# Reading a Binder Surface: A Barstar-Family Target, Step by Step

Our target was a barstar-family domain from Actinomycetes; barstar is best known as the natural inhibitor of the ribonuclease barnase. The binder was an 85-residue miniprotein.

Target sequence: MIDFTSPGGPWVHEVEQATVNQLLAPIESADGMVTRFDGRRMRTLDALFQEYVREFMLPEYFGWNWPAFDECMTDLEWMPAKRYLTIVDHAGEVLKEDLGELPTYLRQMEDIGRHWSRAFALGPDWGGGEVPYHTVLVRAD

Starting binder: MSRNEKIGKIVLIRASVWHKPGEKVSGWDIVLESEEYNTLEEAIKEAEKLIDENIDDALEIAKEEGYKEEDLSIYVSIRPRRKRR

Predicted structure:
Amino acid sequence: MIDFTSPGGPWVHEVEQATVNQLLAPIESADGMVTRFDGRRMRTLDALFQEYVREFMLPEYFGWNWPAFDECMTDLEWMPAKRYLTIVDHAGEVLKEDLGELPTYLRQMEDIGRHWSRAFALGPDWGGGEVPYHTVLVRAD
Amino acid sequence: MSRNEKIGKIVLIRASVWHKPGEKVSGWDIVLESEEYNTLEEAIKEAEKLIDENIDDALEIAKEEGYKEEDLSIYVSIRPRRKRR
């Protein structure tokens, strides 16, 4: 069973549609942030970034490239939460018009989760604690 | 400034080395406590020193792993931060 309240990896998960609703209830507690994307709106890299900009309110300095994405998604100072969960419905549509970028997206979301698992372990002066950030790719079927 | 207001007490330095913008080779965070730095300019000077000390090592490791230096990019950001509550 996948525990999205654990800061530990793995941080990117593929699940069946029937499973996703069973997984959401533990995260809807206070201070958790659940973000839900439609992969049909994320078929190109620019479209994927636009969805993240809108839902995570990425700042004006976002540079629309992978290093900028990495910086912003491992920061989220403007959207603090004790836990993050990103759900991507229709995951088979993600980057289907830019398939060369798909391995990068998957690797980035894993690395972002790994970062959050230790980002606040610097002690109580920096917020303390480990933050779960998981990404759930929902398979059509 | 009132004692109920908090301003940034740290400077967060974030650096990463990339091969083609889509492949992160390495990355690190450095946190400086800003109590010893009265201005952002002072913190940037310390950040530049720490970045210089780390960049040569990171590039050499990447070369040993087979990356060509001309194919690498370095991404650095330096931001004052408030402690989270």
């Amino acid at each position: 069973m996948i525990d999205f309240t654990s800061p530990g990896g793995p941080w990117v998960h593929e699940v069946e549609q029937a499973t996703v609703n069973q997984l959401l209830a533990p995260i809807e507690s206070a201070d958790g942030m659940v973000t839900r994307f439609d992969g049909r709106r994320m078929r190109t890299l620019d479209a994927l970034f636009q969805e993240y900009v809108r839902e995570f309110m990425l700042p004006e300095y976002f540079g629309w490239n992978w290093p900028a994405f990495d910086e912003c998604m491992t920061d989220l100072e403007w959207m603090p939460a004790k836990r993050y969960l990103t759900i991507v419905d229709h995951a088979g549509e993600v980057l289907k018009e830019d398939l060369g970028e798909l391995p990068t997206y998957l690797r980035q979301m894993e690395d972002i989760g790994r970062h959050w698992s230790r980002a606040f372990a610097l002690g109580p002066d920096w917020g303390g604690g480990e933050v779960p950030y998981h990404t759930v790719l929902v398979r059509a079927d | 400034m009132s004692r109920n207001e908090k301003i940034g007490k740290i400077v967060l330095i974030r650096a990463s080395v990339w091969h083609k913008p889509g492949e992160k080779v390495s990355g690190w965070d450095i946190v400086l406590e800003s109590e010893e730095y009265n201005t952002l300019e002072e913190a940037i000077k310390e950040a530049e020193k720490l970045i210089d000390e780390n960049i040569d090592d990171a590039l050499e490791i990447a070369k040993e792993e087979g990356y060509k230096e001309e194919d690498l990019s370095i991404y650095v950001s330096i931001r004052p931060r408030r402690k989270r509550r």

Every structure and every binding effect described here was computed; none was measured.

## The site

The target's face was rich in acids: Asp70, Glu71, Asp75, Glu77, Asp111 and Asp125. Among them sat aromatic and proline surfaces, notably Trp66, Pro67, Pro80 and Trp126, with one basic residue, Arg107, to the side. The binder met this face with three strands and their loops. At each step, mutations were made to the best design so far, the template, and were kept only if the prediction improved.

## The Trp126 corner and its acidic neighbours

Step 1 combined D29H and K83H. The binder's Asp29, on strand 2, lay close to the target's His115, while Lys83, in the closing loop, paired with Asp125 and rested on Trp126. The comment on this pair was that it seemed to hurt binding, by a large predicted margin, so the template stayed. The model placed neither histidine reliably. A likely factor is that histidine, mostly neutral, is a poor substitute for lysine beside an acid.

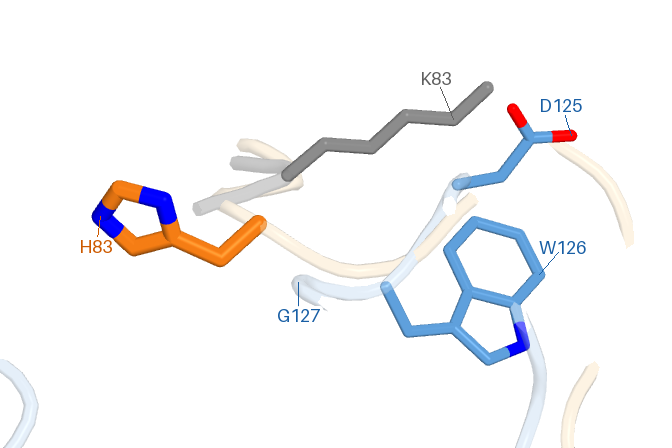
Close-up of K83H laid onto the earlier design's pose, with the old side chain gray, the new one orange, and target residues Asp125, Trp126 and Gly127 blue. Throughout, dashed lines are the polar contacts of just the one model drawn; the text counts only contacts that most of the models share.

Step 2 paired K24P with K83R. Lys24, on strand 2, formed a salt bridge with the target's Asp70. Swapping in these two was predicted to leave a weaker binder, and the template stood. No dependable placement came back. K83R kept its positive charge, so the suspicion falls on proline, which is uncharged and fits poorly in a strand.

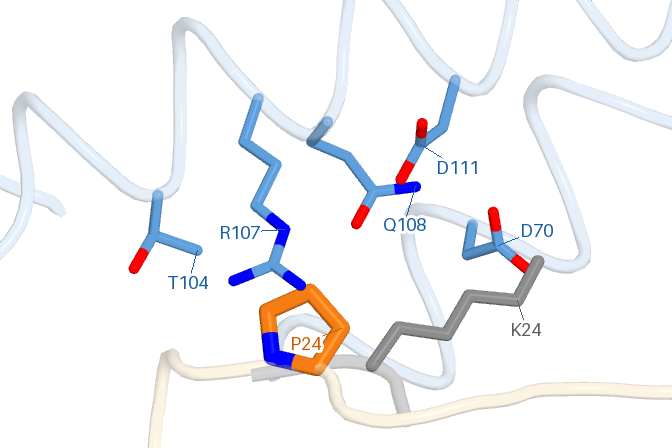
Close-up of K24P with target residues Asp70, Thr104, Arg107, Gln108 and Asp111.

Step 3 brought R81I and K83V. Arg81, on strand 3, bridged to Asp75 and Glu77; Lys83 had its pairing with Asp125. The predicted outcome was a large loss of affinity, and the template was unchanged. The new contacts could not be read with confidence, but both mutations removed a positive charge facing acids, which probably mattered.

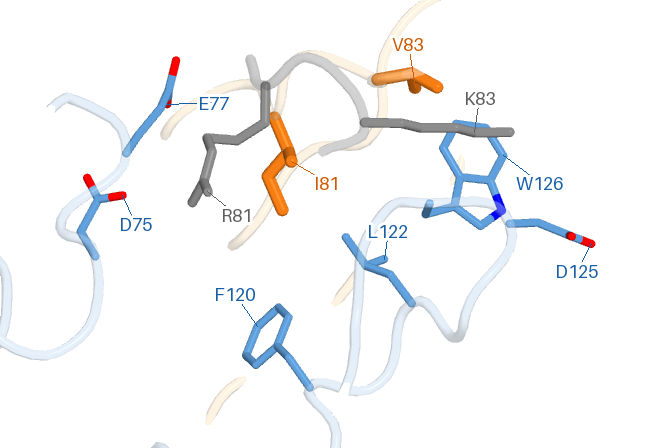
Close-up of R81I and K83V with target residues Asp75, Glu77, Phe120, Leu122, Asp125 and Trp126.

Step 4 tried D29T with E33K. Both old residues, on strand 2, made only marginal contact, Asp29 with His115 and Glu33 with Trp126. The comment here was that the pair seemed to hurt binding badly, again as a prediction, and it was dropped. The contacts do not explain so large a drop.

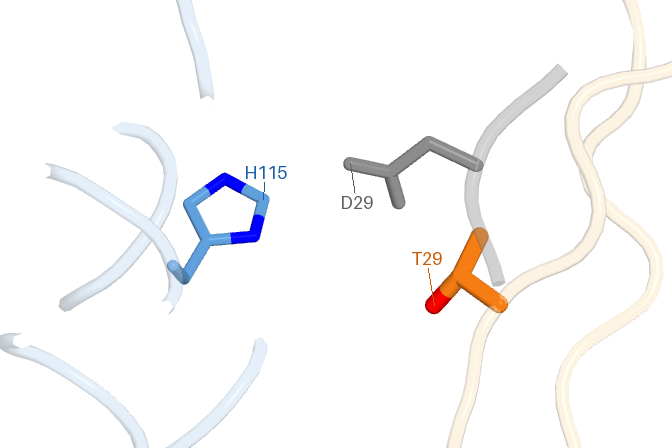
Close-up of D29T laid onto the earlier design's pose, near target residue His115.

## The strand face

Step 5 made four mutations: W18V, E33K, Y75F and R79Y. Trp18, on strand 1, covered Trp66, Pro67, Asp70 and Gln108. Tyr75 lay on Pro67, and Arg79 touched and hydrogen-bonded Tyr61, both from strand 3. Swapping in the set was predicted to leave a far weaker binder, so the template held. The pose was unreliable. Valine offers much less surface than tryptophan, one plausible cause among four.

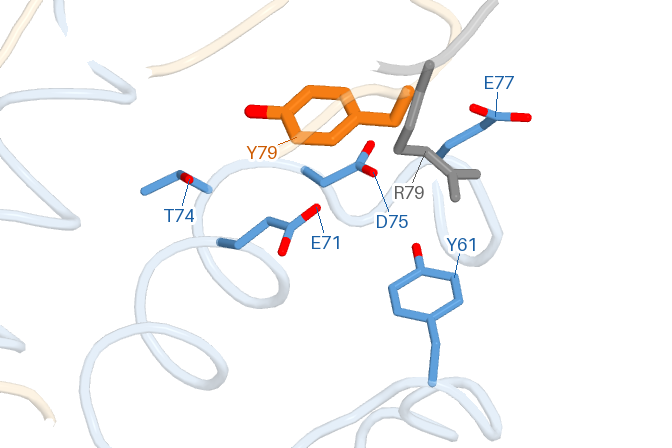
Close-up of R79Y laid onto the earlier design's pose, with target residues Tyr61, Glu71, Thr74, Asp75 and Glu77.

Step 6 combined R14Q and K24S. Arg14, on strand 1, hydrogen-bonded Thr74 and the backbone of Glu71; Lys24 had its bridge to Asp70. The predicted outcome was a large loss of affinity, and neither mutation was kept. The replacements had no trustworthy position. Two positive charges had left an acidic neighbourhood, a reasonable explanation.

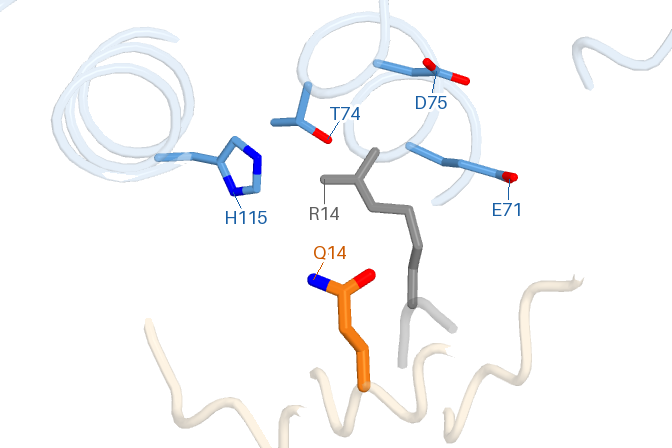
Close-up of R14Q laid onto the earlier design's pose, with target residues Glu71, Thr74, Asp75 and His115.

Step 7 joined V31A, E33D, S77Y and R81L. Val31, on strand 2, sat against Trp126, with Glu33 at its margin; Ser77, on strand 3, hydrogen-bonded Glu71; Arg81 held its two acids. The comment was that the group seemed to hurt binding, in prediction, and the template remained. With no reliable placement, blame cannot be divided, though R81L gave up a charge opposite acids.

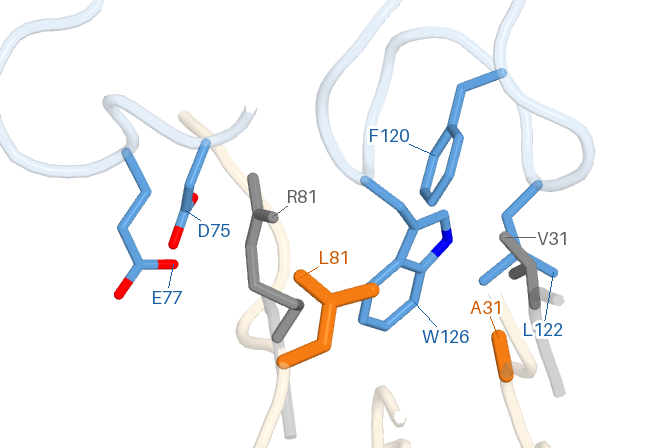
Close-up of R81L and V31A with target residues Asp75, Glu77, Phe120, Leu122 and Trp126.

## Strand 2 and the closing loop

Step 8 paired E23A with V31A. Glu23, on strand 2, only grazed the target's Arg107, and Val31 lay on Trp126. Swapping in both was predicted to leave a weaker binder; the template stayed. This time the pose was readable: Ala23 touched nothing steadily, and Ala31 just reached Leu122 and Trp126. Arg79 gained a salt bridge with Glu71, yet the smaller nonpolar side chain at 31 may have cost more.

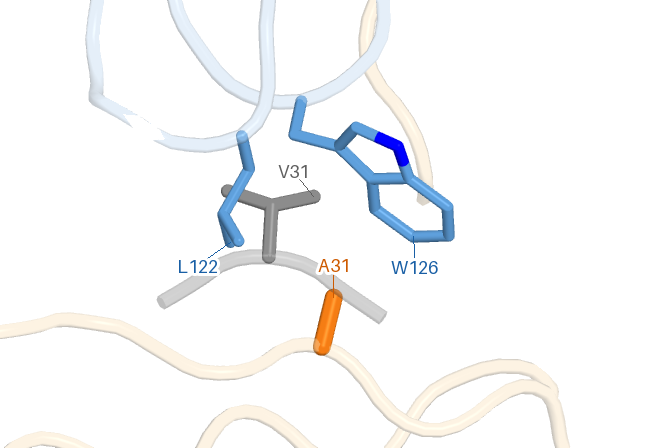
Close-up of V31A with target residues Leu122 and Trp126.

Step 9 tested P21L and K83Y. Pro21, in the loop after strand 1, skimmed Trp66 and Pro67; Lys83 contacted Asp125 and Trp126. The predicted outcome was essentially no change in affinity, so the template was retained. Leu21 moved to the edge of Thr104. Tyr83 lost the salt bridge but still lay on Trp126, and Arg79 gained one with Glu71. Aromatic contact may have offset the lost charge.

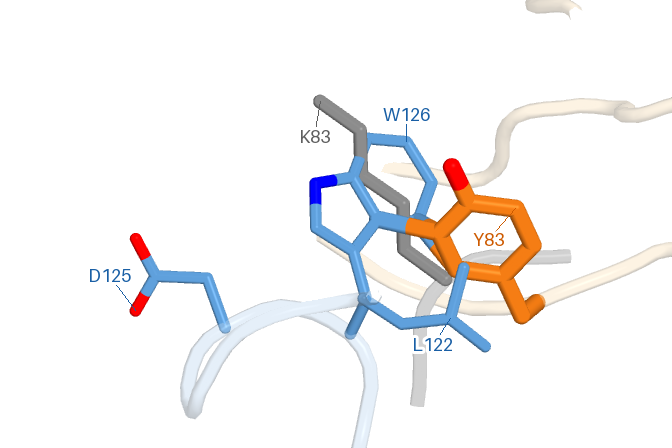
Close-up of K83Y with target residues Leu122, Asp125 and Trp126.

Step 10 altered the end of the chain with S77Y, R79M, R81M and R84K. Ser77 bonded Glu71, Arg79 met Tyr61, Arg81 bridged Asp75 and Glu77, and Arg84 lay on Pro80 and Gly127. The comment: these seemed to hurt binding, heavily, by the model's estimate. The template stood. No sound pose emerged, but methionine cannot replace arginine's charge near acids.

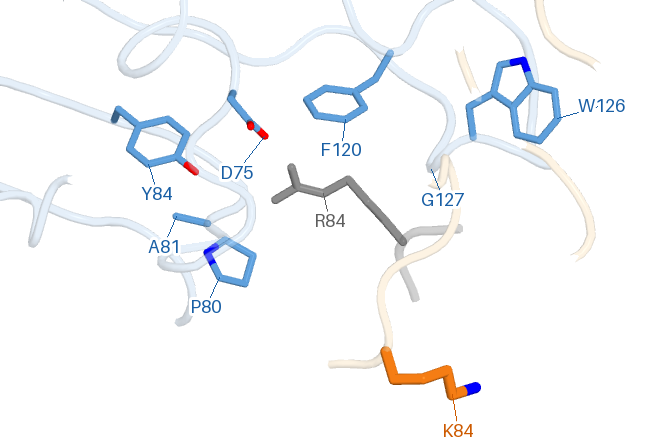
Close-up of R84K laid onto the earlier design's pose, with target residues including Asp75, Pro80, Tyr84, Trp126 and Gly127.

## Strand 1 and its partners

Step 11 combined R14N with Y75W. Arg14 held Thr74 and the backbone of Glu71, and Tyr75 covered Pro67. Swapping them in was predicted to leave a weaker binder, and the template survived. Their new positions were uncertain. Asparagine is shorter and uncharged, so it probably served the acidic patch poorly; the effect of the larger aromatic cannot be separated.

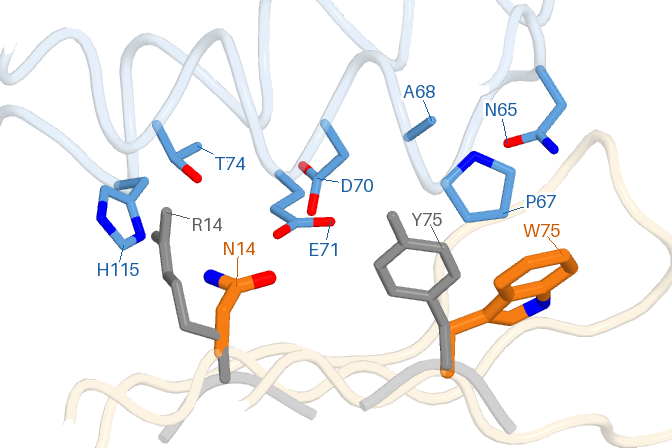
Close-up of R14N and Y75W with target residues including Pro67, Asp70, Glu71, Thr74 and His115.

Step 12 introduced L12K and E23R. Leu12, on strand 1, had no steady contact, and Glu23 only brushed Arg107. The predicted outcome was a gain of affinity, and this pair became the template. Lys12 hydrogen-bonded the backbone of Thr74. Arg23 lay against Arg107 despite the like charges. Arg79 bridged to Glu71 but lost its bond to Tyr61, and Arg14 lost its bond to Glu71's backbone. The new polar contact from Lys12 may have helped.

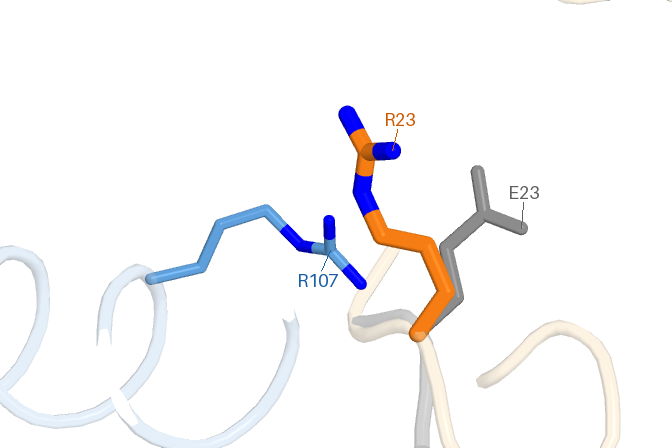
Close-up of E23R with target residue Arg107.

Step 13 tried R23Q and R82N on that template. Arg23 rested on Arg107, and the backbone of Arg82, on strand 3, hydrogen-bonded Glu77. The comment was that the pair seemed to hurt binding, in prediction, so Arg23 and Arg82 stayed. The pose shifted. Gln23 kept Arg107, but Asn82 only skirted Glu77, Ile10 left Trp126, and Gly22 lost backbone bonds to Thr104 and Arg107. Those losses probably outweighed a new Lys12 bridge to Asp75.

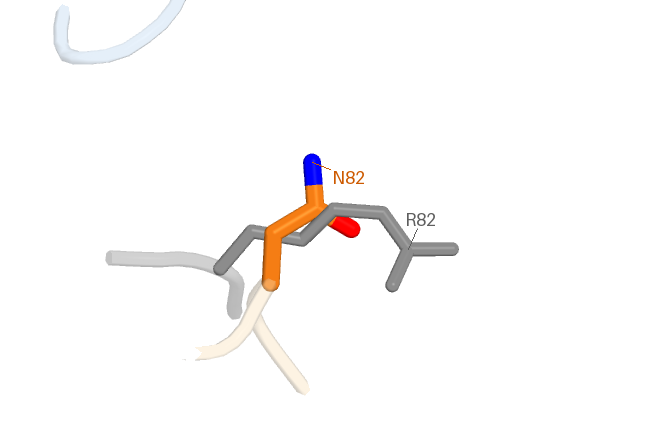
Close-up of R82N, with the old binder laid onto the new pose and no target residue near enough to be drawn.

## The arginine row and the strand 2 turn

Step 14 replaced four arginines: R14N, R79I, R81W and R82N. By now Arg14 bridged to Asp70, Arg79 to Glu71 and Arg81 to Asp75, while Arg82 kept its backbone bond to Glu77. Swapping in all four was predicted to leave a far weaker binder; the template was kept. The pose was not credible. Losing four positive charges opposite an acidic surface is the likely reason.

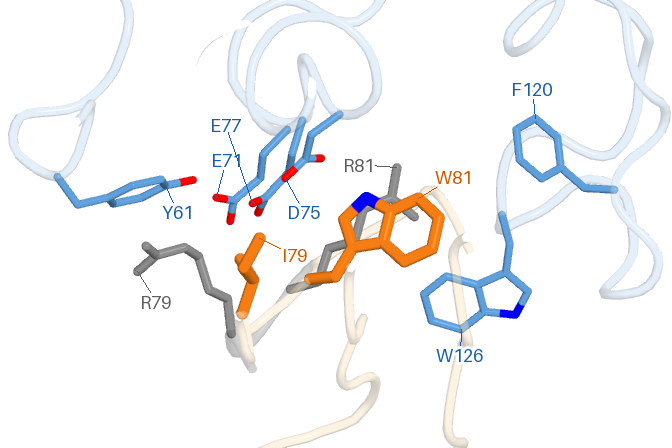
Close-up of R81W and R79I laid onto the earlier design's pose, with target residues including Tyr61, Glu71, Asp75, Glu77 and Trp126.

Step 15 paired G22N with D29T. Gly22's backbone bonded Thr104 and Arg107; Asp29 barely met His115. The predicted outcome was a gain of affinity, and both mutations were carried forward. Asn22's backbone kept only the Thr104 bond, Thr29 had no steady contact, and Pro21 settled on Pro67. These modest changes do not really explain the gain.

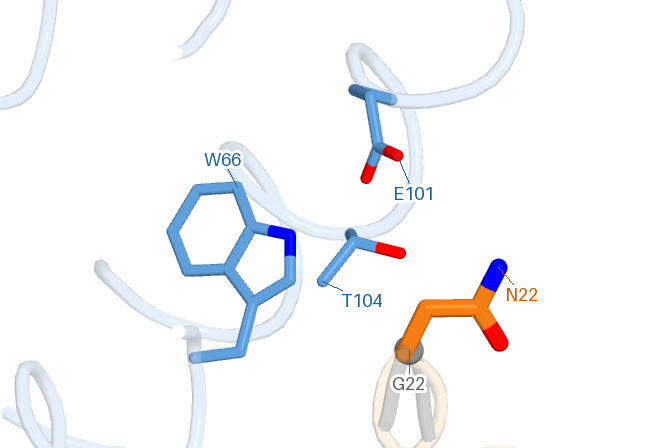
Close-up of G22N with target residues Trp66, Glu101 and Thr104.

Step 16 made E33D, S34A, P80L and R82K. Only Arg82 had a steady contact, its backbone bond to Glu77. The comment was that the set seemed to help binding, as predicted, and it became the template. Lys82 merely grazed Glu77, and Asp33 sat near Asp125, a like charge. Elsewhere Trp18 and Lys24 both engaged Gln108, while Pro21 left Pro67. The Gln108 contacts may have contributed, but no single mutation can be credited.

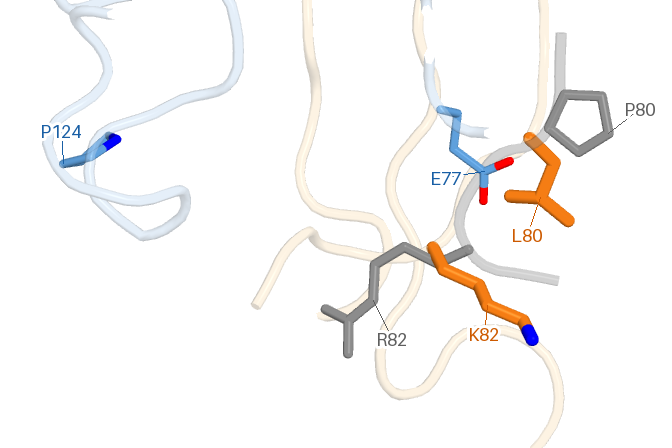
Close-up of R82K and P80L with target residues Glu77 and Pro124.

## Lys24, the aromatics and the outer edge

Step 17 tried I13S and K24L. Ile13, on strand 1, touched nothing steadily; Lys24 now bridged Asp70 and Asp111 and bonded Gln108. Swapping these in was predicted to leave a far weaker binder, and the template stayed. The pose shifted, Leu24 found no steady contact, and Ile10 left Trp126. A nonpolar leucine cannot pair with two acids, the likeliest cause.

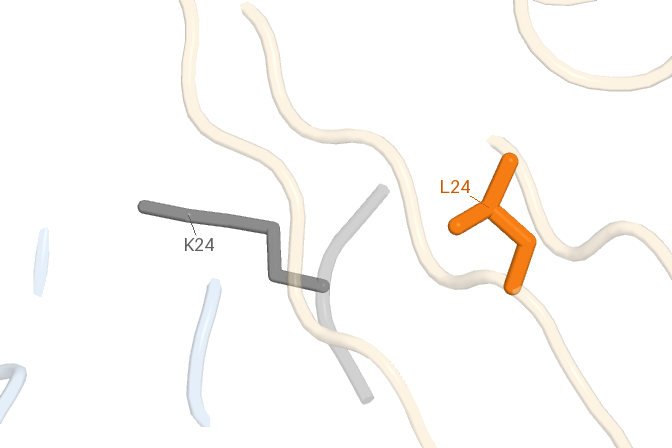
Close-up of K24L, with the old binder laid onto the new pose and no target residue near enough to be drawn.

Step 18 combined K12Y, W18F, Y75F and R79Q. Lys12 skirted Thr74 and Asp75, Trp18 covered Trp66, Pro67 and Gln108, Tyr75 lay on Pro67, and Arg79 bridged Glu71. The predicted outcome was a large loss of affinity, so none was kept. Placement was again unreliable. The set removed two positive charges and trimmed Trp18, any of which could have contributed.

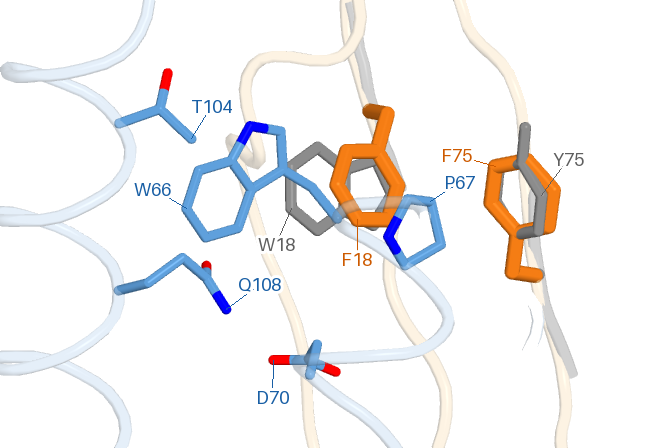
Close-up of W18F and Y75F laid onto the earlier design's pose, with target residues Trp66, Pro67, Asp70, Thr104 and Gln108.

Step 19 brought I10A, R79Q, K82N and R84H. Ile10 lay on Trp126, Arg79 bridged Glu71, Lys82 grazed Glu77, and Arg84 bonded the backbone of Asp75 and Leu76 while covering Pro80 and Trp116. The comment was that the group seemed to hurt binding severely, in the model's view, and the template stood. Ala10 kept Trp126 and Gln79 bonded Tyr61, but His84 only neared Asp125. Arg14 also lost its bridge to Asp70. Fewer charge pairs with the acids probably weakened the fit.

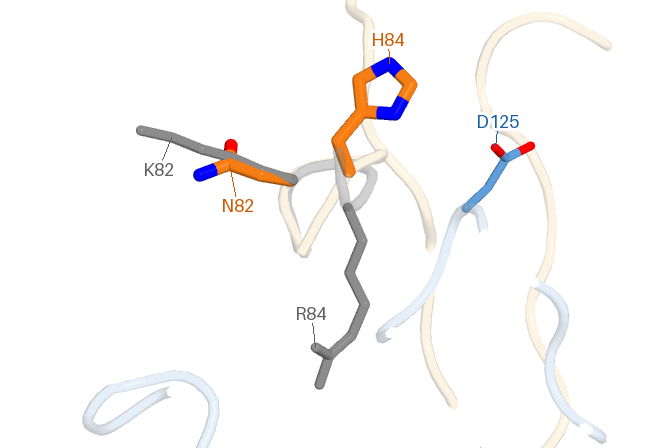
Close-up of R84H and K82N, with the old binder laid onto the new pose, near target residue Asp125.

## The design that remained

The best design was the template from step 16, carrying L12K, E23R, G22N, D29T, E33D, S34A, P80L and R82K. It was predicted to be far better than the start.

Final binder: MSRNEKIGKIVKIRASVWHKPNRKVSGWTIVLDAEEYNTLEEAIKEAEKLIDENIDDALEIAKEEGYKEEDLSIYVSIRLRKKRR

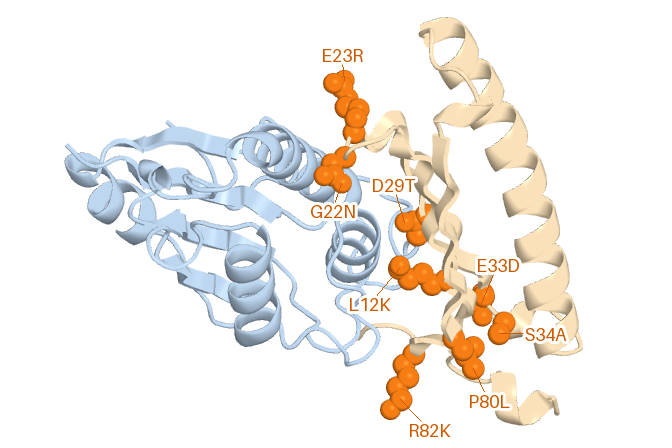
The whole final complex, target pale blue and binder pale orange, with side chains that differ from the start as orange spheres.

## What this target wants from a binder

The predictions favor positive side chains facing the acids. Arg14, Lys24, Arg79 and Arg81 carry that role, reaching Asp70, Glu71, Asp75 and Asp111. Every replacement tried at these positions belonged to a losing set, though always alongside other mutations. Arg84 fits the same picture, bonding the target's backbone near Asp75; lysine and histidine there both appeared in losing sets.

Between the charges, the predictions favor broad aromatic cover: Trp18 on Trp66 and Pro67, and Tyr75 on Pro67. At Trp126, Ile10 and Val31 supply nonpolar contact, and alanine at either place came only in losing sets. Position 83 looks more tolerant, since tyrosine, tried with P21L, held level.

Lys12, Arg23, Asn22 and Thr29 arrived in winning pairs, so their separate worth is unknown. Thr29 had also appeared in a losing pair with E33K. Arg23 beside Arg107 is a reminder that a like charge nearby need not sink a design. What to avoid, on this evidence, is stripping charge from the acidic face, shrinking the aromatic cover, or putting lysine at 33, which lost both times in company.